# An antibody against the strand face of the ATP synthase epsilon chain

The surface that this antibody Fv covered on the ATP synthase epsilon chain was built mostly from beta strands. Valine, leucine and phenylalanine side chains formed a hydrophobic patch, bordered by aspartates and short stretches of loop. All structures and binding effects described here were inferred by computation, not observed in experiments.

Target sequence: MSALKVELVAADRKVWEGEAASVSARSIDGELGILPGHTPLLGVLVTGDVRIHTGGGTETVTIDSGFLSVDHDRVVIVADNVDAASLTSAQTA

Starting design: VH: QVQLVQSGAEVKKPGASVKVSCKAFGYTSTTYVSHWVRQAPGQGLEWVGWIIFGVGLTNYAQKFQGRVTMTRDTSISTAYMELSRLRSDDTAVYYCARLPLGGSPEMIWGQGTMVTVSS VL: DIQMTQSPSSVSASVGDRVTIACRASESVSSLLNWYQQRPGKAPQLLIYAASKLASGVPSRFSGSGSGTDFTLTINSLQPEDFATYYCQQLLSIRFTFGGGTKLEIK

Backbone model:
């Protein structure tokens, strides 16, 4: 079973990381859904929810704006403001 | 008002390296993508690569793989592009540009840095 | 990499004319396409983003249309300051690419 390696960064600090089955976010071009094997892209994110679907459930965070990079199942999400209090601690192993 | 200021013009010999800097002024966020774009005399725009400033993640155009390195120093709001093993066809104006956060992807451009490679 | 082809490579027009510039992508870029204006000796400036949305401060005589592979920049009622080179750029793939440019010259 393939998985994404996800990293969520607020400004210059990492606020979540872990493995996920999928990631969804709202881009300037509409809803963006990332599964393992997704083609490489750099997406511009707008105000909306970022949803990270893990084996333990769904982590949801609201951002104002940001960027999403996916390349060979590595997903990096960068935003200025992230409500980290709503996130469950990620399992890094 | 955000402004990008690049380092000065460079004259280099073939085989040397050049490192161009791009310092941001008036910026209140460290979260952006810094692009590097070059333009040879009389030619169009050519994308060189990007760096995500906050995390340092990079991606380069295929023709520059192995010759370009992009870095940044978050403490002084400065992005760098280093191009090695220079050849005469690397002569160009090198622009930094950044894609700001927000719904408007308004690119902010630096003034450009002329790099001349001649024997 | 996604190839971007602009046409025409140059066009001559008069103040007041309507000009249309085309950009074609080698594969779909959805609506993730920007247009830039570059005046001689200056850095490029954003005109249109997301294929059809005007950047801040851009006059309404500029408009963009298209999605997928075929895009158009239209300039209605050309003004003297519009004589410049125009570039399209795709932002779908991780490696961005520009069109070859269209030089708009005064007749």
């Amino acid at each position: 079973m393939s998985a994404l390696k996800v990293e969520l960064v607020a400004a210059d600090r990492k606020v979540w990381e872990g493995e996920a089955a999928s990631v969804s976010a709202r881009s300037i071009d509409g809803e963006l859904g990332i599964l393992p094997g997704h083609t490489p892209l750099l997406g511009v994110l707008v105000t909306g929810d970022v949803r990270i679907h893990t084996g333990g459930g769904t982590e949801t965070v609201t951002i104002d704006s940001g960027f999403l990079s996916v390349d060979h199942d590595r997903v990096v999400i960068v935003a200025d403001n992230v409500d980290a209090a709503s996130l469950t601690s990620a399992q890094t192993a | 008002q955000v402004q990008l200021v690049q380092s000065g013009a460079e004259v280099k010999k073939p085989g040397a390296s050049v490192k161009v800097s791009c310092k941001a002024f008036g910026y209140t966020s460290t979260t952006y993508v810094s692009h590097w774009v070059r333009q040879a005399p009389g030619q169009g725009l050519e994308w060189v690569g990007w760096i995500i400033f906050g995390v340092g993640l990079t991606n380069y155009a295929q023709k520059f793989q192995g010759r370009v390195t992009m870095t940044r120093d978050t403490s002084i709001s400065t992005a760098y592009m280093e191009l090695s093993r220079l050849r005469s066809d690397d002569t160009a104006v090198y622009y930094c540009a950044r894609l700001p956060l927000g719904g408007s992807p308004e690119m902010i451009w630096g003034q450009g840095t002329m790099v001349t490679v001649s024997s | 990499d996604i190839q971007m082809t602009q046409s025409p490579s140059s066009v001559s027009a008069s103040v007041g004319d309507r000009v249309t510039i085309a950009c074609r992508a080698s594969e779909s870029v959805s609506s993730l396409l920007n247009w830039y204006q570059q005046r001689p000796g200056k850095a490029p400036q954003l005109l249109i983003y997301a294929a059809s949305k005007l950047a801040s401060g851009v006059p309404s005589r500029f408009s963009g249309s298209g999605s997928g592979t075929d895009f158009t920049l239209t300039i209605n009622s050309l003004q003297p300051e519009d004589f410049a080179t125009y570039y399209c750029q795709q932002l779908l793939s991780i490696r961005f690419t520009f069109g070859g440019g269209t030089k708009l010259e005064i007749k």

The prefixes H: and L: mark the antibody's heavy and light chains, and unprefixed residues belong to the target. Numbering is sequential along each chain.

## 1. H:Gly54Leu + H:Gly103Pro + L:Leu92Lys

All three original residues made only glancing contact: H:Gly54 in CDR-H2 with Ala11 and Asp12, H:Gly103 in CDR-H3 with Ile28 and Val46, and L:Leu92 in CDR-L3 with Leu41 and Leu42.

The substitutions left the antibody a stronger predicted binder and were carried forward. H:Leu54 settled against Val9, Asp12 and Val78, while the other two positions stayed peripheral. Covering the valines plausibly helped, although no substitution was tested alone.

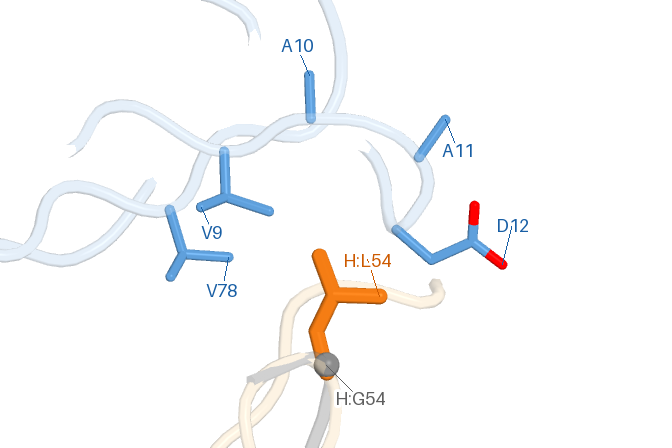
H:Gly54Leu is shown with the old residue in gray, the new in orange, and target residues including Val9, Asp12 and Val78 in blue. The close-ups each come from a single predicted structure, whose polar contacts are dashed; the description keeps to bonds found in a majority of the models.

## 2. H:Thr31Ser + L:Ser93Pro

In CDR-H1, H:Thr31 lay against Val78, Ala79 and Asp80 and hydrogen-bonded to that aspartate. L:Ser93 in CDR-L3 grazed Leu41 and Leu42.

With this pair included, the antibody was predicted to fall far short of the best design so far. H:Ser31 kept the hydrogen bond but lost the packing, L:Pro93 made no lasting contact, and H:Val55 shifted from Val78 to Val76. Threonine's methyl group probably mattered, though proline may also have strained its loop.

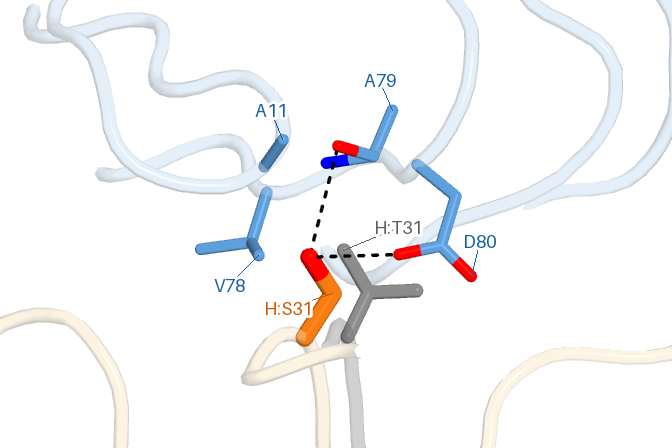
H:Thr31Ser is shown beside Ala11, Val78, Ala79 and Asp80.

## 3. L:Ser31Gly + L:Ile94Thr

L:Ser31 in CDR-L1 brushed Asp29, while L:Ile94 in CDR-L3 rested against Pro40, Leu41 and Asp71.

This variant showed reduced binding in the model. L:Thr94 retained Pro40 and Leu41 and exchanged Asp71 for Leu42, while L:Gly31 had no stable partner. A smaller, more polar side chain may have suited the leucines poorly, or glycine may have loosened CDR-L1.

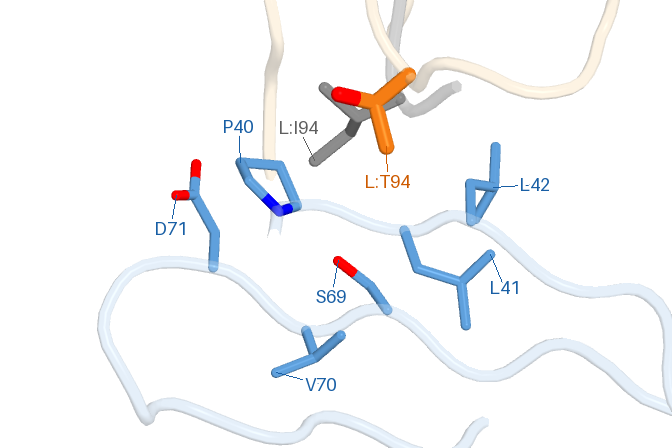
L:Ile94Thr is shown near Pro40, Leu41, Leu42 and Asp71.

## 4. H:Leu101Trp + L:Ser31Ala + L:Leu91Phe

H:Leu101 in CDR-H3 leaned on Val44 and Phe67. L:Ser31 just reached Asp29, and L:Leu91 in CDR-L3 just reached Leu42.

With these substitutions, predicted binding suffered. H:Trp101 kept only Phe67, and both light-chain positions remained marginal. In CDR-H2, H:Val55 lost Val78 and H:Leu57 lost Val76, suggesting that the added aromatic bulk disturbed the antibody's seating.

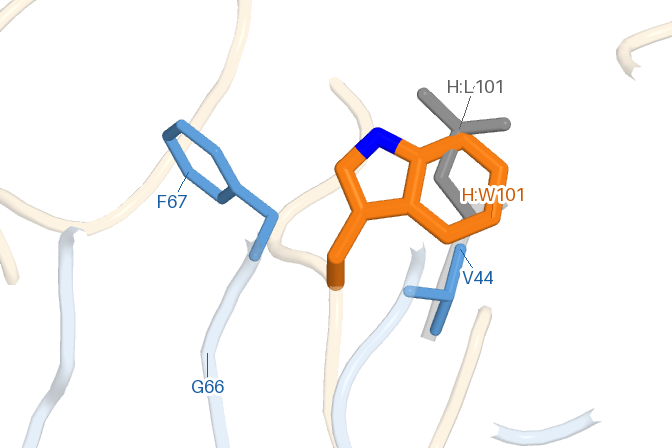
H:Leu101Trp is shown with Val44, Gly66 and Phe67, the old binder overlaid on the new pose.

## 5. H:Thr31Trp

This candidate replaced only the threonine that touched Val78 and Ala79 and hydrogen-bonded to Asp80.

The substitution left the antibody a weaker predicted binder. Tryptophan contacted Ala11, Val78 and Asp80 but not Ala79. The hydrogen bonds from H:Thr31 and H:Ser29 to Asp80 disappeared, while H:Asn59 gained one to Asp71. The large ring apparently fitted too poorly to repay those losses.

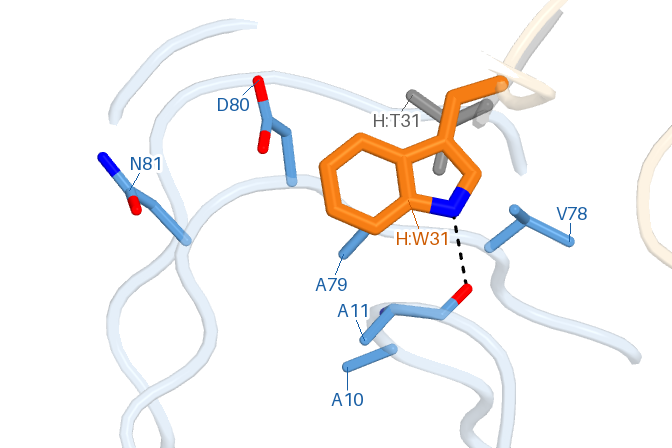
H:Thr31Trp is shown among Ala11, Val78, Ala79 and Asp80.

## 6. H:Thr31Ile

The same threonine, seated on Val78, Ala79 and Asp80, became isoleucine, which is also beta-branched but lacks a hydroxyl.

With H:Thr31Ile included, the antibody was expected to outbind the best design so far, and the substitution was kept. Isoleucine preserved the packing and extended it to Ala11 and Phe67, although H:Leu54 lost Asp12. The hydrogen bonds changed just as they had with tryptophan, so a better hydrophobic fit was the likely difference.

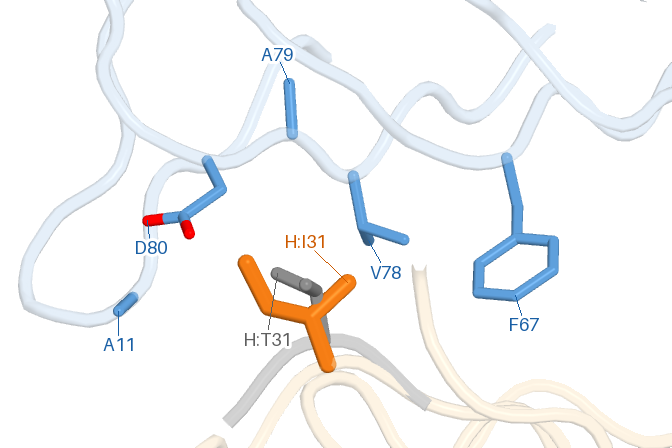
H:Thr31Ile is shown with Ala11, Phe67, Val78, Ala79 and Asp80.

## 7. H:Tyr32Met + H:Leu54Tyr

H:Tyr32 in CDR-H1 skimmed Phe67, and H:Leu54 covered Val9 and Val78.

The variant showed sharply reduced computed binding. H:Met32 still only skimmed Phe67. H:Tyr54 contacted Val9 and Ala11 and hydrogen-bonded to the backbone of Ala11 and Asp12, but left Val78. Those bonds, which compete with water, may have been a poor trade for covering the valine; losing the H:Tyr32 ring could also have unsettled its loop.

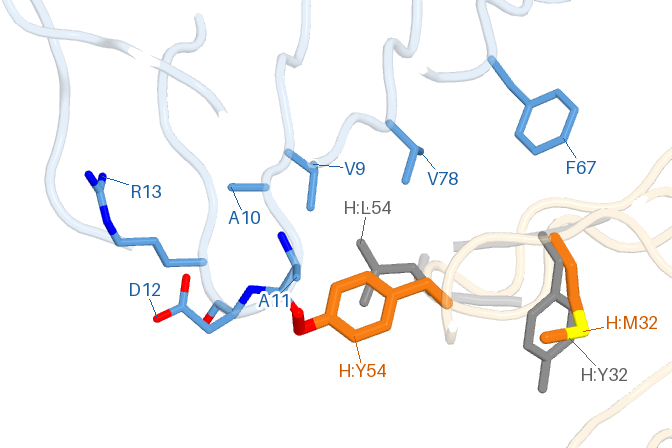
H:Leu54Tyr and H:Tyr32Met are shown near Val9, Ala11, Asp12, Phe67 and Val78.

## 8. H:Ile31Thr + H:Leu54Gly

Both positions returned to their starting residues. H:Ile31 had spanned Ala11, Phe67 and Val78 through Asp80, and H:Leu54 had covered Val9 and Val78.

On this double reversion, modelled binding suffered greatly. H:Thr31 and H:Ser29 regained their hydrogen bonds to Asp80, but H:Gly54 merely brushed Ala11, and H:Ile52 lost Val78. Nonpolar coverage here seemed worth more than the restored bonds.

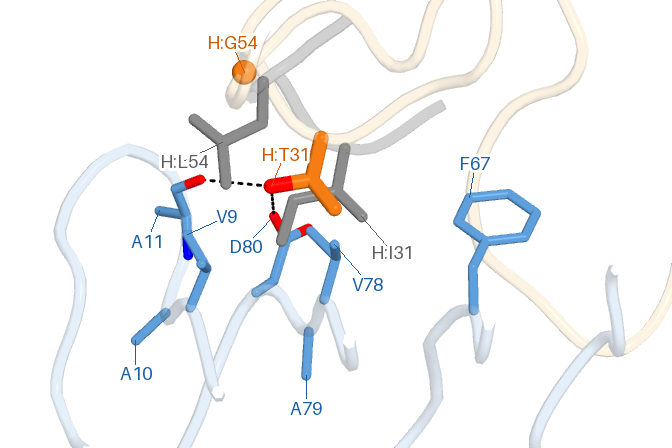
H:Ile31Thr and H:Leu54Gly are shown with Val9, Ala11, Phe67, Val78 and Asp80.

## 9. L:Ser30Phe

In CDR-L1, L:Ser30 formed a hydrogen bond to Asp29 in a target loop.

Phenylalanine left the antibody a weaker binder by prediction. The ring found no stable partner, and contacts lapsed between L:Leu32 and Ile28, L:Phe96 and Leu42, and H:Leu101 and Asp80. This acidic edge appeared to prefer a small hydrogen-bond donor.

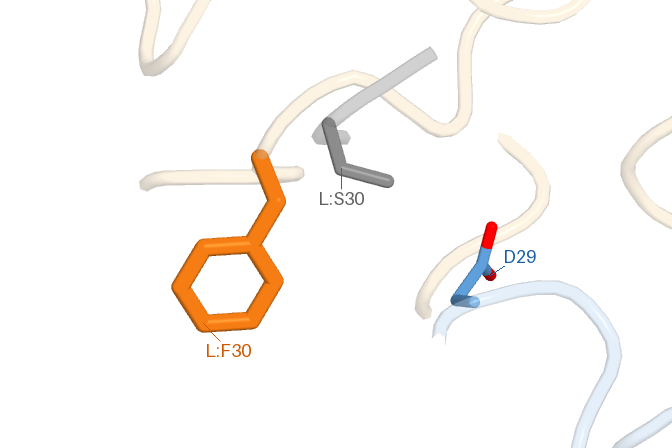
L:Ser30Phe is shown with Asp29.

## 10. H:Ile31Ser + H:Leu101Ile

H:Ile31 bridged Ala11, Phe67 and Val78 through Asp80, while H:Leu101 now lay along Ser65, Gly66, Phe67 and Asp80.

Carrying both substitutions, the antibody was predicted to underperform the best design so far. H:Ile101 kept leucine's partners, whereas H:Ser31 offered only a hydrogen bond to Asp80. H:Ile52 also lost Val78, and H:Asn59 its bond to Asp71. The serine was the likelier cause, consistent with candidate 2.

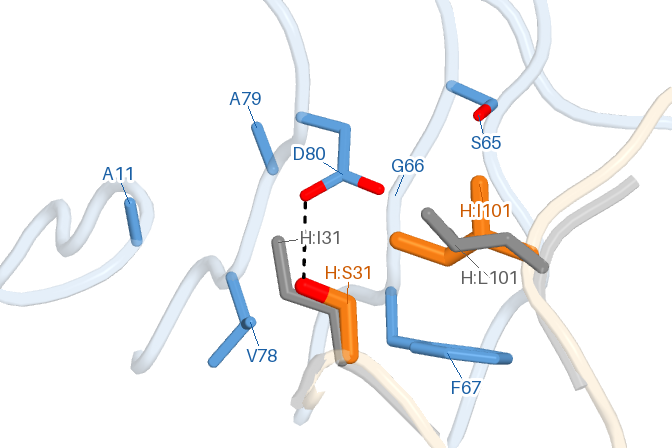
H:Leu101Ile and H:Ile31Ser are shown near Ser65, Phe67, Val78 and Asp80.

## 11. H:Ile52Leu + L:Phe96Leu

H:Ile52 in CDR-H2 sat against Val78, and L:Phe96 in CDR-L3 against Leu42.

This variant showed lower predicted affinity. H:Leu52 held Val78 and added Phe67, but L:Leu96 no longer reached the target reliably. Uncovering Leu42 may have been costly, though the altered branching at H:Leu52 could also have contributed.

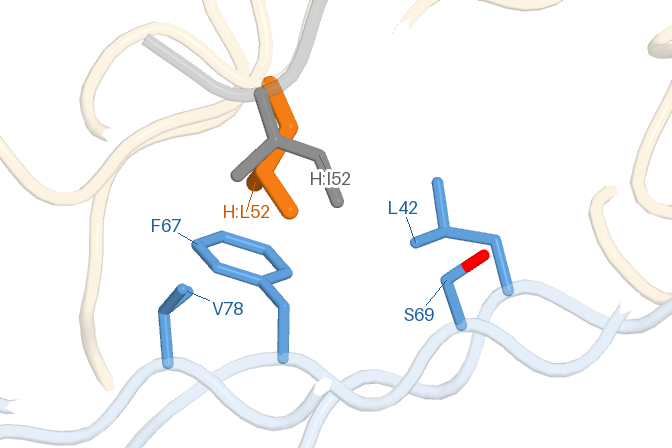
H:Ile52Leu is shown with Leu42, Phe67, Ser69 and Val78.

## 12. H:Trp50Tyr + H:Leu101Gln

H:Trp50 in CDR-H2 pressed on Leu42, and H:Leu101 on Ser65 through Phe67 and on Asp80.

For this pair, computed binding suffered badly. H:Tyr50 retained Leu42, while H:Gln101 touched Ser65 and Phe67 and hydrogen-bonded to Ser65 and Asp80. Elsewhere, H:Ile31 lost Ala11, and both H:Asn59 and L:Ile94 lost Asp71. Stripping water from the amide perhaps cost more than its bonds returned, but the smaller ring of H:Tyr50 could not be excluded as a cause.

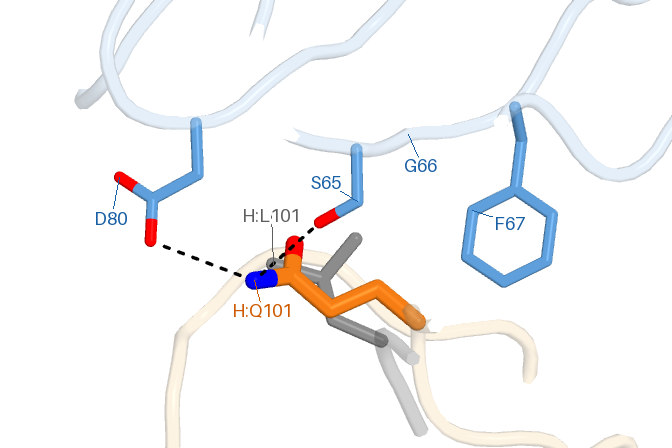
H:Leu101Gln is shown beside Ser65, Gly66, Phe67 and Asp80.

## 13. H:Leu101Ala + L:Arg95Pro

H:Leu101 contacted Ser65 through Phe67 as well as Asp80, whereas L:Arg95 in CDR-L3 had no persistent target contact.

The substitutions left the antibody a stronger binder in the model, and both were carried forward. H:Ala101 kept Ser65 through Phe67 but released Asp80, and L:Pro95 stayed off the target. Packing against Ala11, Ile28 and Asp71 also diminished elsewhere, so the contacts did not explain the gain. Alanine may have eased crowding, or proline may have stiffened CDR-L3.

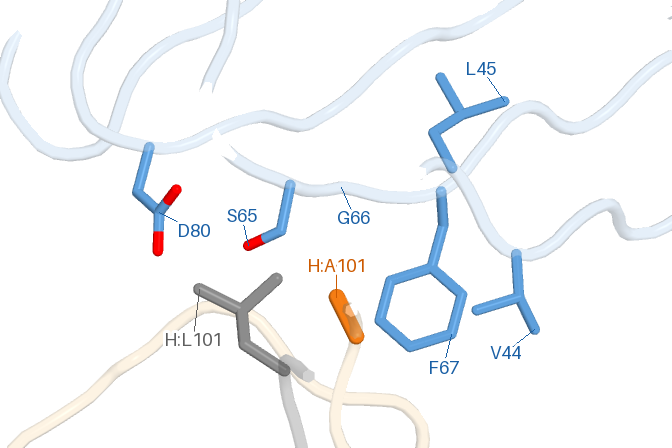
H:Leu101Ala is shown near Val44, Ser65, Gly66, Phe67 and Asp80.

## 14. H:Tyr32Val + H:Trp50Leu

H:Tyr32 lightly touched Phe67, and H:Trp50 now rested on Leu42 and Ser69.

With these included, the antibody was predicted to track the best design so far closely, and the pair was not adopted. H:Val32 stayed marginal and H:Leu50 only grazed Leu42. H:Ile52 picked up that leucine, possibly compensating for the missing ring.

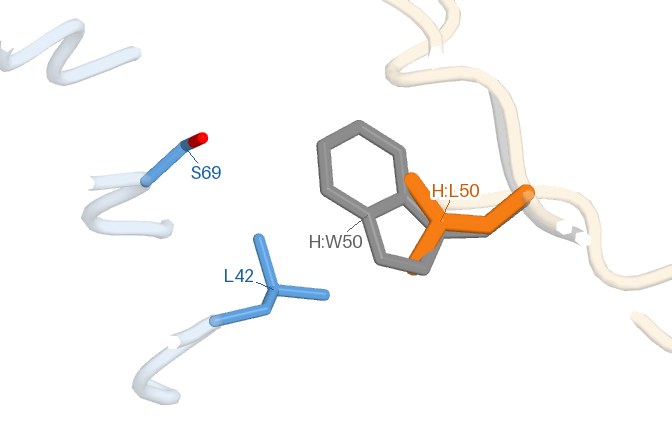
H:Trp50Leu is shown with Leu42 and Ser69.

## 15. H:Ile52Trp + L:Ile94Val

H:Ile52 touched Val78, while L:Ile94 lay on Pro40 and Leu41.

The variant showed greatly reduced modelled binding. H:Trp52 spread across Leu42, Phe67, Leu68, Ser69, Val76 and Val78, but H:Trp50 lost Leu42, and L:Val94 scarcely reached Pro40. The broad new contact may have reflected crowding, compounded by the shorter light-chain side chain.

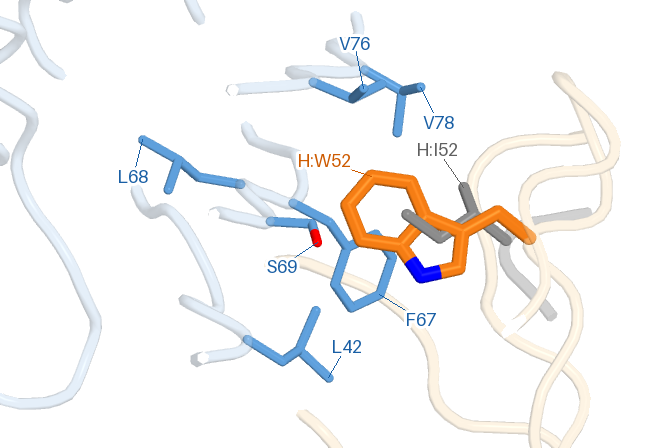
H:Ile52Trp is shown among Leu42, Phe67, Ser69, Val76 and Val78.

## 16. H:Thr30Ser + H:Ile52Leu + L:Leu32Phe

H:Thr30 in CDR-H1 brushed Ala11, H:Ile52 met Val78, and L:Leu32 in CDR-L1 lay against Asp29.

With this combination, predicted binding suffered. H:Ser30 still brushed Ala11, H:Leu52 added Phe67, and L:Phe32 added Ile28, so the contacts offered no clear reason. Candidate 11 had also contained H:Ile52Leu, hinting at a preference for isoleucine without establishing it.

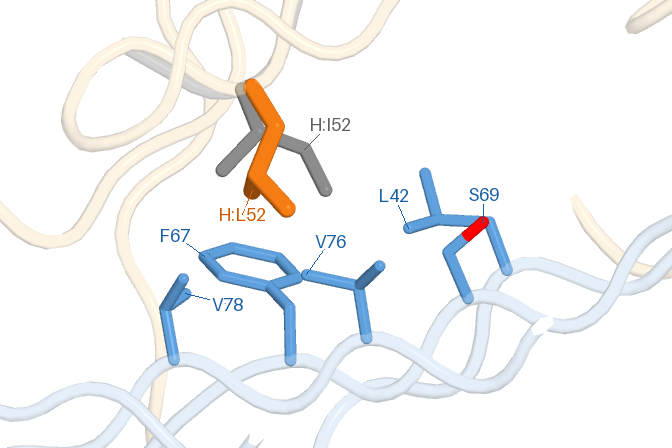
H:Ile52Leu is shown near Leu42, Phe67, Val76 and Val78.

## The final design and what the target wanted

Candidate 13 was the overall best, carrying H:Thr31Ile + H:Gly54Leu + H:Leu101Ala + H:Gly103Pro + L:Leu92Lys + L:Arg95Pro. It was predicted to bind far better than the starting design, and its interface was modelled with confidence.

Final design: VH: QVQLVQSGAEVKKPGASVKVSCKAFGYTSTIYVSHWVRQAPGQGLEWVGWIIFLVGLTNYAQKFQGRVTMTRDTSISTAYMELSRLRSDDTAVYYCARLPAGPSPEMIWGQGTMVTVSS VL: DIQMTQSPSSVSASVGDRVTIACRASESVSSLLNWYQQRPGKAPQLLIYAASKLASGVPSRFSGSGSGTDFTLTINSLQPEDFATYYCQQLKSIPFTFGGGTKLEIK

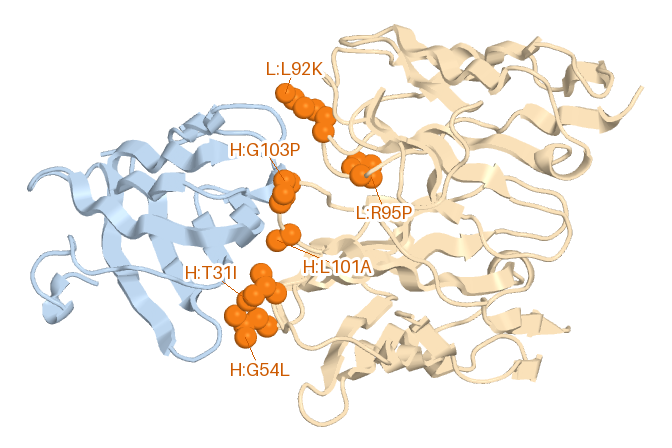
The final complex is shown with the target in pale blue, the binder in pale orange, and side chains that differ from the start as orange spheres.

The predictions favored medium-sized aliphatic side chains around Val9, Phe67 and Val78. H:Ile31 had the clearest support, as the only gain isolated by a single substitution. H:Ile52, H:Leu54 and H:Val55 joined it around Val78, with H:Leu57 on Val76. H:Val33 and H:Leu99 covered Phe67, while H:Trp50 and L:Phe96 covered Leu42, although the tryptophan appeared replaceable in one combination.

At the edges, the models favored a small donor, L:Ser30, for Asp29, and a hydrophobic side chain, L:Ile94, for Pro40 and Leu41. Small, nonpolar H:Ala101 sufficed beside Gly66, at least together with L:Pro95, and neighboring H:Gly102 formed a backbone hydrogen bond with Leu45.

The predictions argued against tryptophan in place of H:Ile31 and phenylalanine in place of L:Ser30. With less certainty, because the substitutions came in groups, they also disfavored large aromatics at heavy-chain positions 52, 54 and 101, and giving up well-fitted nonpolar packing for hydrogen bonds.